# Designing a minibinder against a CtsR family regulator

The target, a CtsR family transcriptional regulator from Eubacteriales: MASKSDYIEQMIKKLLLEHGGYCEISRNAFAEKLNVVPSQISYVIETRFKTQHGYLVESRRGSGGSIRIRRVTNASNAQQLMQLVEYSDTYLGQQEAFIALRSLSEQEIISQKLEQVMRAALSNKSLNFLDSDERDLLRATIFRNMLTSLAALTKEE

The starting minibinder, 81 residues long: MPADRAELEVEFDGRRYLGRLERQPELSTPELLVYRLRFFDENGREVAEATVSTKAKTRNALRAMGDLATFAALKKLRRAQ

Here is the predicted structure of the unmutated complex.
Amino acid sequence: MASKSDYIEQMIKKLLLEHGGYCEISRNAFAEKLNVVPSQISYVIETRFKTQHGYLVESRRGSGGSIRIRRVTNASNAQQLMQLVEYSDTYLGQQEAFIALRSLSEQEIISQKLEQVMRAALSNKSLNFLDSDERDLLRATIFRNMLTSLAALTKEE
Amino acid sequence: MPADRAELEVEFDGRRYLGRLERQPELSTPELLVYRLRFFDENGREVAEATVSTKAKTRNALRAMGDLATFAALKKLRRAQ
């Protein structure tokens, strides 16, 4: 075990495994049990137990209250799309966008035809009237909007 | 069933990276595959990592997961710069 954060992560994973992929913890009580400060529990949960890692986290009643953690047991197409949105950040380069779109077509979430259309729309060629930073900012905005819209449509299906 | 481990190479911004993709069986279910990608530069240093999930019934799950994990790792790498 390499660090306190690694130890905290493993203990939470153990609780999830023991309780069928769900646990509810008191931040303060858990920190006391593990002999760490409550803020370190929050840090580990915020950085290692996110939707893109296959978890849903719900905090109740502020920093001293309970934290509910659930492991996602199946992935809908909407969850896969939102995983990319969460990772996309403020700026998105062309190569990054293309890798993400290819992953979606490989998962059959979008068709190869739609992938090619989205690549064309997000390409440097389409956005070359902007400076590099503005280009990446707009690409990220369009990317997130398109994927969020697809996620909404996929949920209805 | 997809492989427990895979390696991949990606070139980004003129630099080459080696990715090691490893299945996370503790987190995986029959319907959800969870993988961790560790990204190494040409000197063998770990420069990024990402954990991602995909549907178990994806036709090319390992390739799709590799691309997804690569996207996530590259985003983390750019933030560090």
């Amino acid at each position: 075990m390499a660090s306190k954060s690694d130890y905290i992560e493993q203990m939470i994973k153990k609780l999830l495994l023991e309780h069928g992929g769900y646990c509810e913890i008191s931040r303060n009580a858990f920190a006391e049990k593990l002999n760490v400060v409550p803020s370190q529990i929050s840090y580990v949960i915020e950085t290692r137990f996110k939707t893109q890692h296959g978890y849903l986290v719900e905090s109740r009643r502020g920093s001293g209250g309970s934290i509910r953690i659930r492991r996602v047991t199946n992935a809908s197409n909407a969850q896969q799309l939102m995983q990319l949105v969460e990772y996309s950040d403020t700026y998105l380069g062309q190569q990054e966008a293309f890798i993400a779109l290819r992953s979606l077509s490989e998962q059959e979430i979008i068709s190869q035809k739609l992938e090619q259309v989205m690549r064309a729309a997000l390409s440097n060629k389409s956005l070359n009237f902007l400076d590099s930073d503005e280009r990446d900012l707009l690409r990220a905005t369009i990317f997130r909007n398109m994927l969020t819209s697809l996620a909404a449509l996929t949920k209805e299906e | 069933m997809p492989a427990d481990r895979a390696e991949l190479e990606v070139e980004f911004d003129g630099r080459r990276y080696l990715g090691r993709l490893e299945r996370q069986p503790e987190l995986s279910t029959p319907e959800l595959l969870v993988y961790r990608l560790r990204f190494f530069d040409e000197n063998g240093r770990e420069v990024a990592e990402a954990t991602v999930s995909t549907k178990a019934k994806t036709r090319n799950a390992l390739r799709a997961m590799g691309d997804l994990a690569t996207f996530a790792a590259l985003k983390k790498l750019r933030r560090a710069q």

The binder's helix lies across a largely helical patch of the target, where nonpolar L84, Y87, L92 and I99 sit among charged D89, E96, R102 and E106. The binder's fourth strand reaches target N77, Q80, Q83 and Q107.

All structures and binding outcomes here come from computation, not experiment. Each candidate mutates the template, meaning the best binder so far.

## The loop and helix against the target

Q: Is T58N positive, negative or null for predicted affinity?

A: Negative, most likely. Binder T58 sits in a loop and packs against target Q107, while the asparagine candidate cannot be placed reliably. Asparagine lacks threonine's branched shape and methyl group, which may matter for that packing.

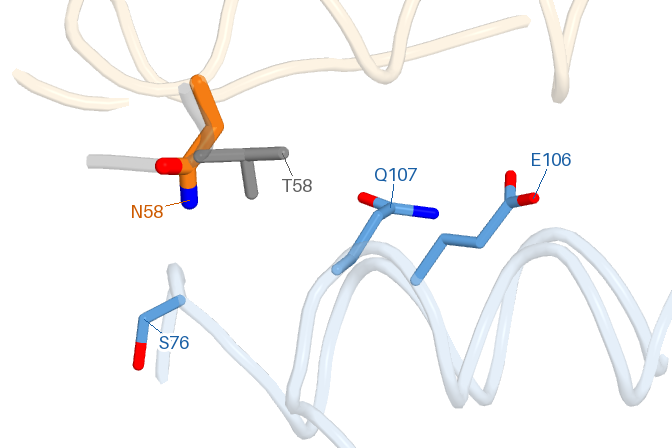
T58N near target S76, E106 and Q107, with the old side chain gray, the new one orange and target residues blue. Here and below, any dashes link polar atoms that lie close in one sampled model; some don't hold up in repeat predictions, and the text doesn't count them.

Q: True or false: F12D/E31L/A64M/K75Y would boost predicted affinity.

A: False; it goes down, and the docking is uncertain. In the template, binder F12 touches target Q95 and E96, E31 touches target N74, and A64 lies against target E106 and Q107. Binder K75 forms a salt bridge with target E96, which tyrosine cannot reproduce, but any of these mutations could be responsible.

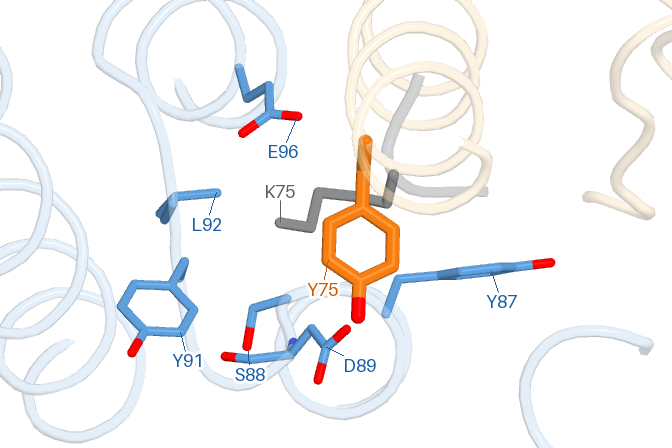
K75Y, overlaid on the earlier pose, near target Y87, S88 and E96.

Q: Does L32V/T54V/D67Y/A72I improve predicted binding?

A: Yes, greatly, and it becomes the template. On the binder's helix, D67 pairs with target R102 but sits near the like-charged E106. Tyrosine gives up both charge interactions and packs across target I99, R102, S103 and E106. I72 offers target Y87 a larger nonpolar side chain. On the strands, V54 packs against target Q107 where threonine hydrogen-bonds, and position 32 moves from target A75 to S76 and Q79. Less repulsion and broader packing plausibly help, though no mutation can be credited alone.

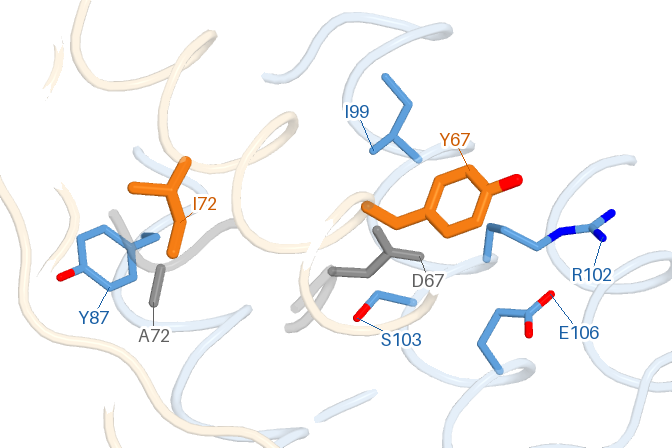
D67Y and A72I with target Y87, I99, R102, S103 and E106.

Q: Would E31Y/F71W/K75L/K76E be expected to bind more weakly or more strongly than the template?

A: Much more weakly, with no dependable binding geometry. Binder F71 nestles among target L84, Y87, L92, E96 and A100, where tryptophan may be too large. The candidate also removes the salt bridges from binder E31 to target R71 and binder K75 to target E96, and reverses the charge of binder K76 beside target Y87. These effects cannot be separated.

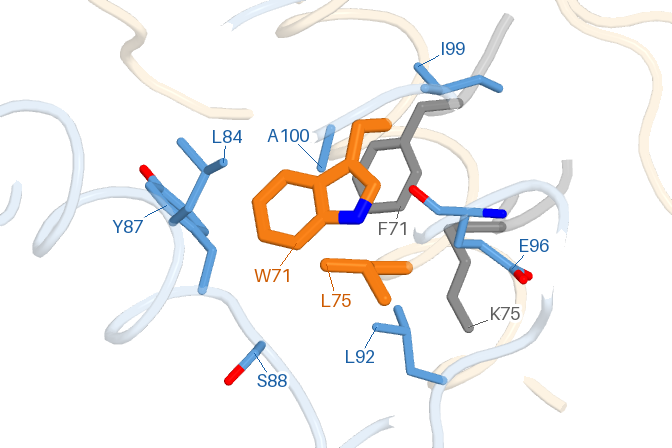
F71W and K75L near target L84, Y87, L92, E96 and A100.

Q: How does L27K/V54T/Y67H/T70I rate for predicted affinity?

A: Strongly negative, and the model settles on no clear arrangement. Binder L27 has no steady contact, but V54 packs against target Q107, and Y67 and T70 share target I99. The smaller histidine and more polar threonine may weaken the packing at 67 and 54, although neither is tested alone.

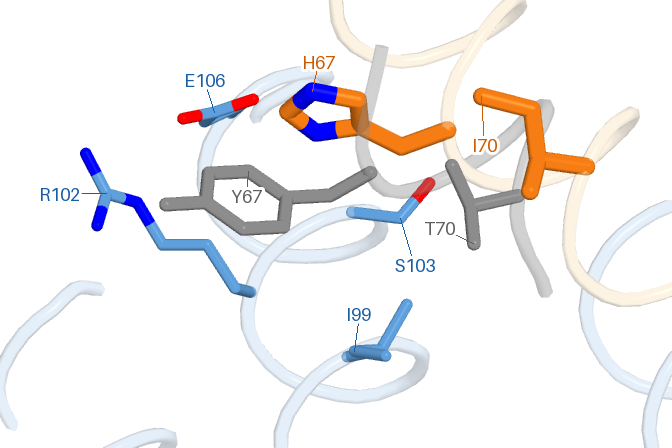
Y67H and T70I near target I99, R102, S103 and E106.

## The fourth strand and the neighboring helix

Q: True or false: S53H would raise predicted affinity.

A: False; it stays about level. Binder S53 hydrogen-bonds to target Q79 and Q80, and through the backbone to Q80 and Q83. Histidine packs against these glutamines and retains bonds to Q80 and Q83. Added packing may offset the lost bonds. The template keeps serine.

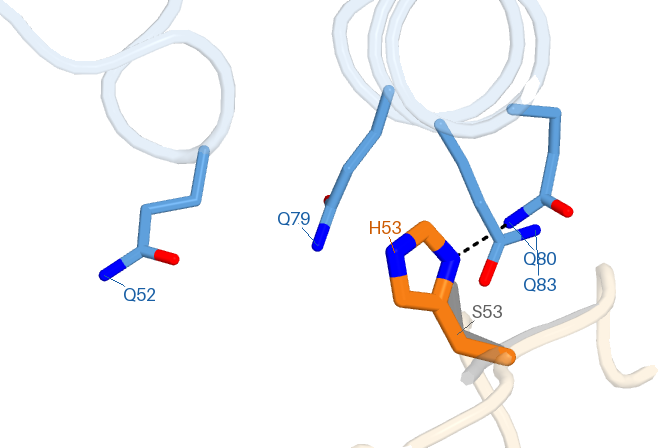
S53H with target Q52, Q79, Q80 and Q83.

Q: Is A64W an improvement in modelled binding?

A: No, a large regression. Binder A64 packs against target E106 and Q107 and makes a backbone hydrogen bond to S103. Tryptophan keeps the packing but loses that bond, while binder V54 leaves target Q107 and binder N60 loses its bond to target E106. The bulky ring probably props the surfaces apart.

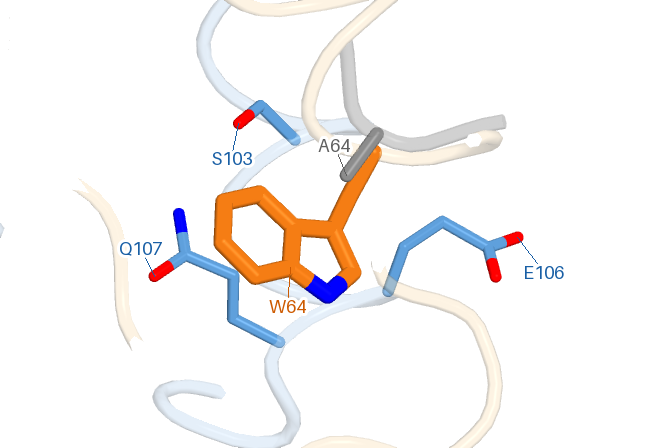
A64W beside target S103, E106 and Q107.

Q: Is A64E predicted to bind more weakly or more strongly?

A: Much more weakly. Glutamate touches only target Q107, and binder V54 and K55 both lose their hold on that residue. Repulsion from target E106 may contribute, but neutral tryptophan also fares badly, so size is the likelier shared cause.

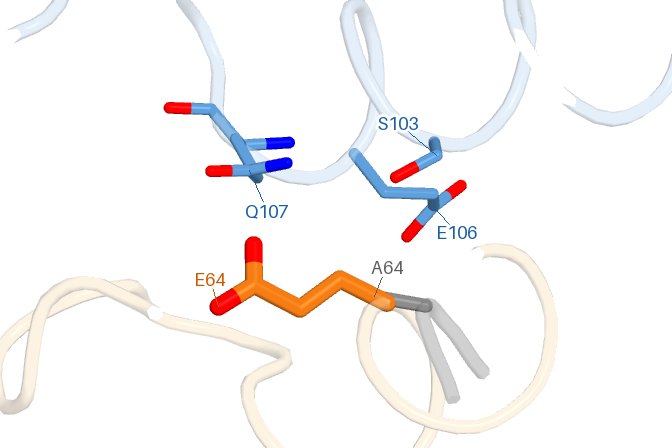
A64E beside target S103, E106 and Q107.

Q: Rate K55P as positive, negative or null for computed affinity.

A: Negative, most likely. Binder K55, on the fourth strand, packs against target S76, N77 and I109, hydrogen-bonds to N77 and makes a backbone bond to Q107. Proline touches only target Q80, and binder A50 and T51 lose contact with target Y87. With its short ring and no backbone NH, proline probably unsettles the strand.

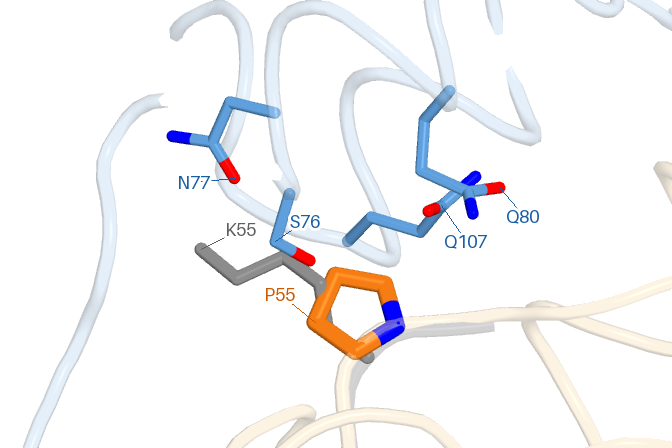
K55P near target S76, N77, Q80 and Q107, with the old binder overlaid on the new pose.

## The helix face and its edges

Q: True or false: A64R/L68N/L74N/R79A would strengthen predicted binding.

A: False; it drops sharply, leaving the binder's position unresolved. Arginine brings bulk to position 64, which earlier candidates suggest is cramped. Asparagines replace binder L68, which grazes target L84, and binder L74, which packs against target E96. Alanine removes binder R79's salt bridge to target D89. Crowding could explain the drop but is not isolated here.

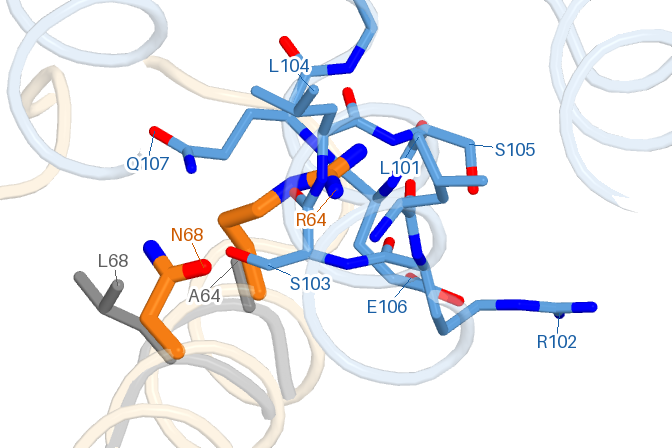
A64R and L68N, overlaid on the earlier pose, near target residues L101 to E108.

Q: Does T58F/Y67E/T70I/F71L improve computed binding?

A: No; it is neither clearly better nor worse, and the template stands. The binder adopts a different pose. F58 reaches target E108 as well as Q107, E67 retains only target I99, and I70 loses steady contact with it. L71 touches just target Y87 and I99. The contacts do not explain how binding holds up with less helix packing.

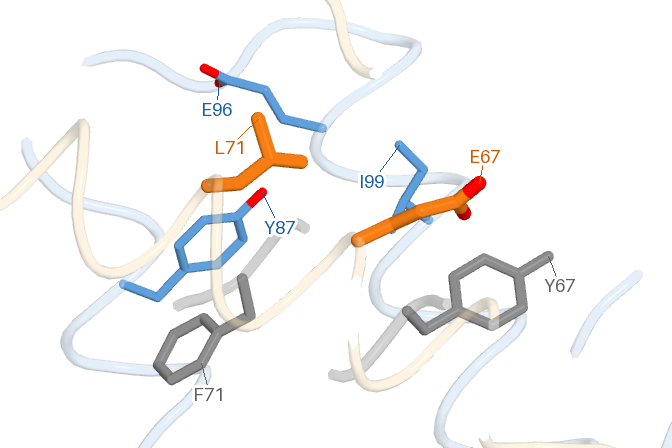
F71L and Y67E with target Y87, E96 and I99, the old binder overlaid on the new pose.

Q: Would R79H be expected to bind more weakly or more strongly?

A: Probably neither; the two are roughly equal. Near the end of the binder's helix, R79 forms a salt bridge with target D89, and histidine substitutes a hydrogen bond. A polar partner appears sufficient here. Arginine stays.

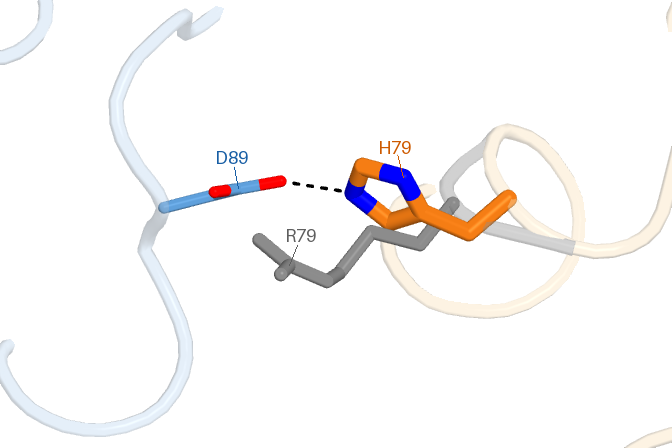
R79H with target D89, the old binder overlaid on the new pose.

Q: Is A64F positive, negative or null for modelled affinity?

A: Strongly negative. Like alanine, phenylalanine packs against target E106 and Q107, but the backbone bond to S103 disappears and binder V54 and K55 release target Q107. Binder V32 and V34 find new contacts around target V72 to A75, apparently without compensating. Even a wholly nonpolar side chain seems too large here.

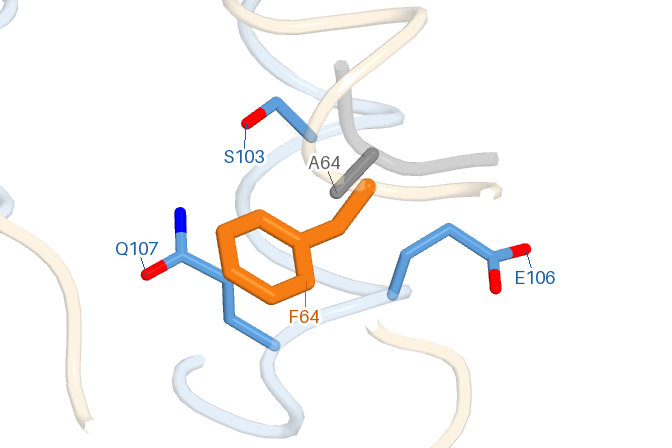
A64F beside target S103, E106 and Q107.

Q: True or false: T58I would boost predicted affinity.

A: True, and this candidate becomes the template. Isoleucine packs against target Q107 as threonine does, keeping the branched shape while adding nonpolar surface. Asparagine's poorer result fits a preference for those features. The pose also shifts: binder E11, F12 and T51 gain contacts with target Q95, E96 and L56 respectively, while A50 and T51 leave target Y87. The benefit may therefore extend beyond the loop.

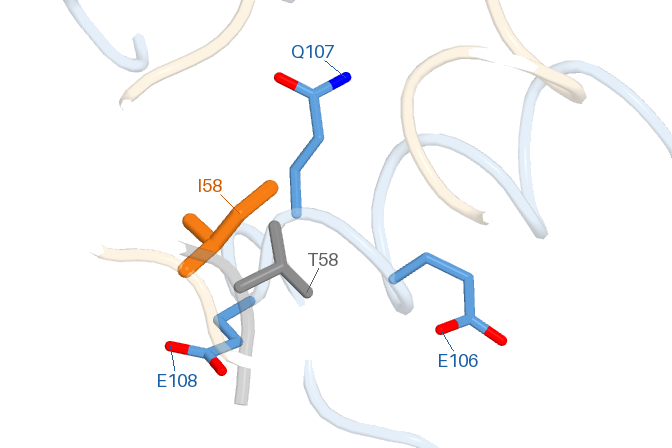
T58I beside target E106, Q107 and E108.

Q: Does A69G improve predicted binding?

A: Yes, and it becomes the template. Neither alanine nor glycine at this helix position steadily touches the target, and the only contact change is that binder T51 leaves target L56. Glycine usually destabilizes helices, and the contacts offer no explanation for the gain.

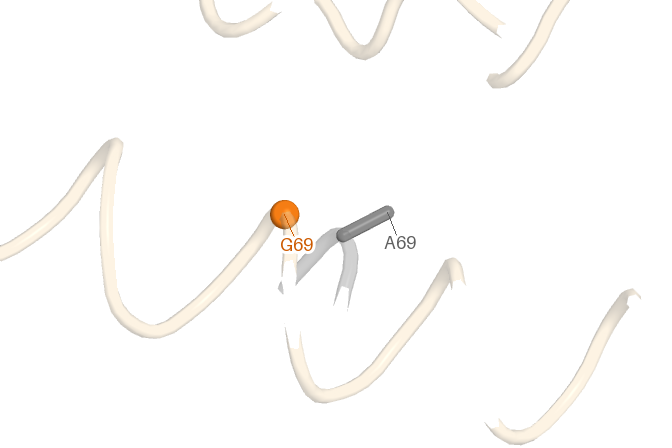
A69G, with no target residue close enough to be drawn.

Q: Is D13E/Y67F/K76A/R79Q expected to bind more weakly or more strongly?

A: Much more weakly, with no trustworthy placement. Binder D13 only brushes target Q95, and binder K76 brushes target E18 and Y87. Y67F removes the hydroxyl from the ring spanning target I99 to E106, and R79Q removes the salt bridge to target D89. Histidine at 79 is tolerated, so losing that charge seems an insufficient explanation. The cause remains open.

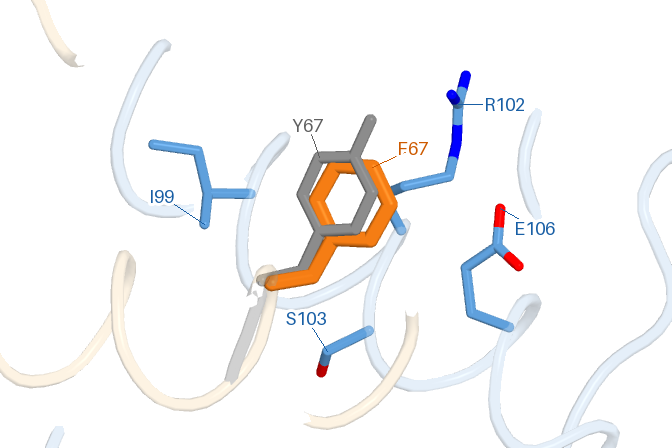
Y67F, overlaid on the earlier pose, near target I99, R102, S103 and E106.

## What the target wants

The best design carries L32V/T54V/T58I/D67Y/A69G/A72I. It has a confidently modelled interface and is predicted to bind far better than the start.

Its sequence: MPADRAELEVEFDGRRYLGRLERQPELSTPEVLVYRLRFFDENGREVAEATVSVKAKIRNALRAMGYLGTFIALKKLRRAQ

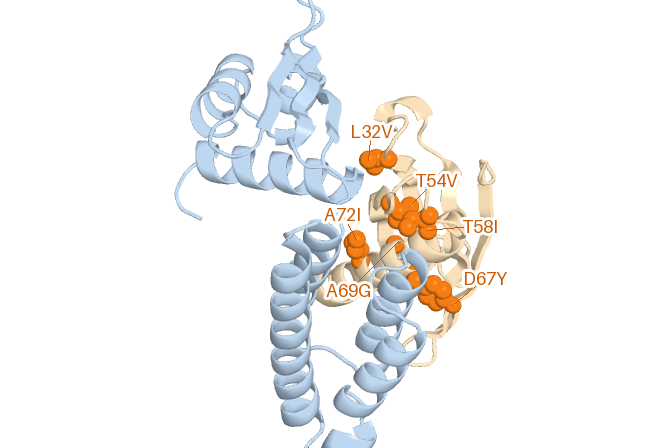
The final complex, with the target pale blue, the binder pale orange and side chains that differ from the start as orange spheres.

The predictions favor a binder helix with broad aromatic and nonpolar packing: Y67 across target I99 to E106, F71 among target L84, Y87, L92 and A100, and I72 against target Y87. These positions change only in groups, so their individual contributions are uncertain. Salt bridges flank them, from binder R63, K75 and R79 to target E106, E96 and D89, though histidine also serves at 79.

The clearest preferences surround target Q107. The predictions favor small alanine at binder position 64 and branched, nonpolar isoleucine at 58, with V54 alongside. On the fourth strand, lysine at 55 bonds to target N77, and either serine or histidine at 53 suits the target's glutamines. Glycine at 69 is favored for reasons unknown. The modelled results argue against larger side chains at 64, whether aromatic or charged, as well as proline at 55 and asparagine at 58.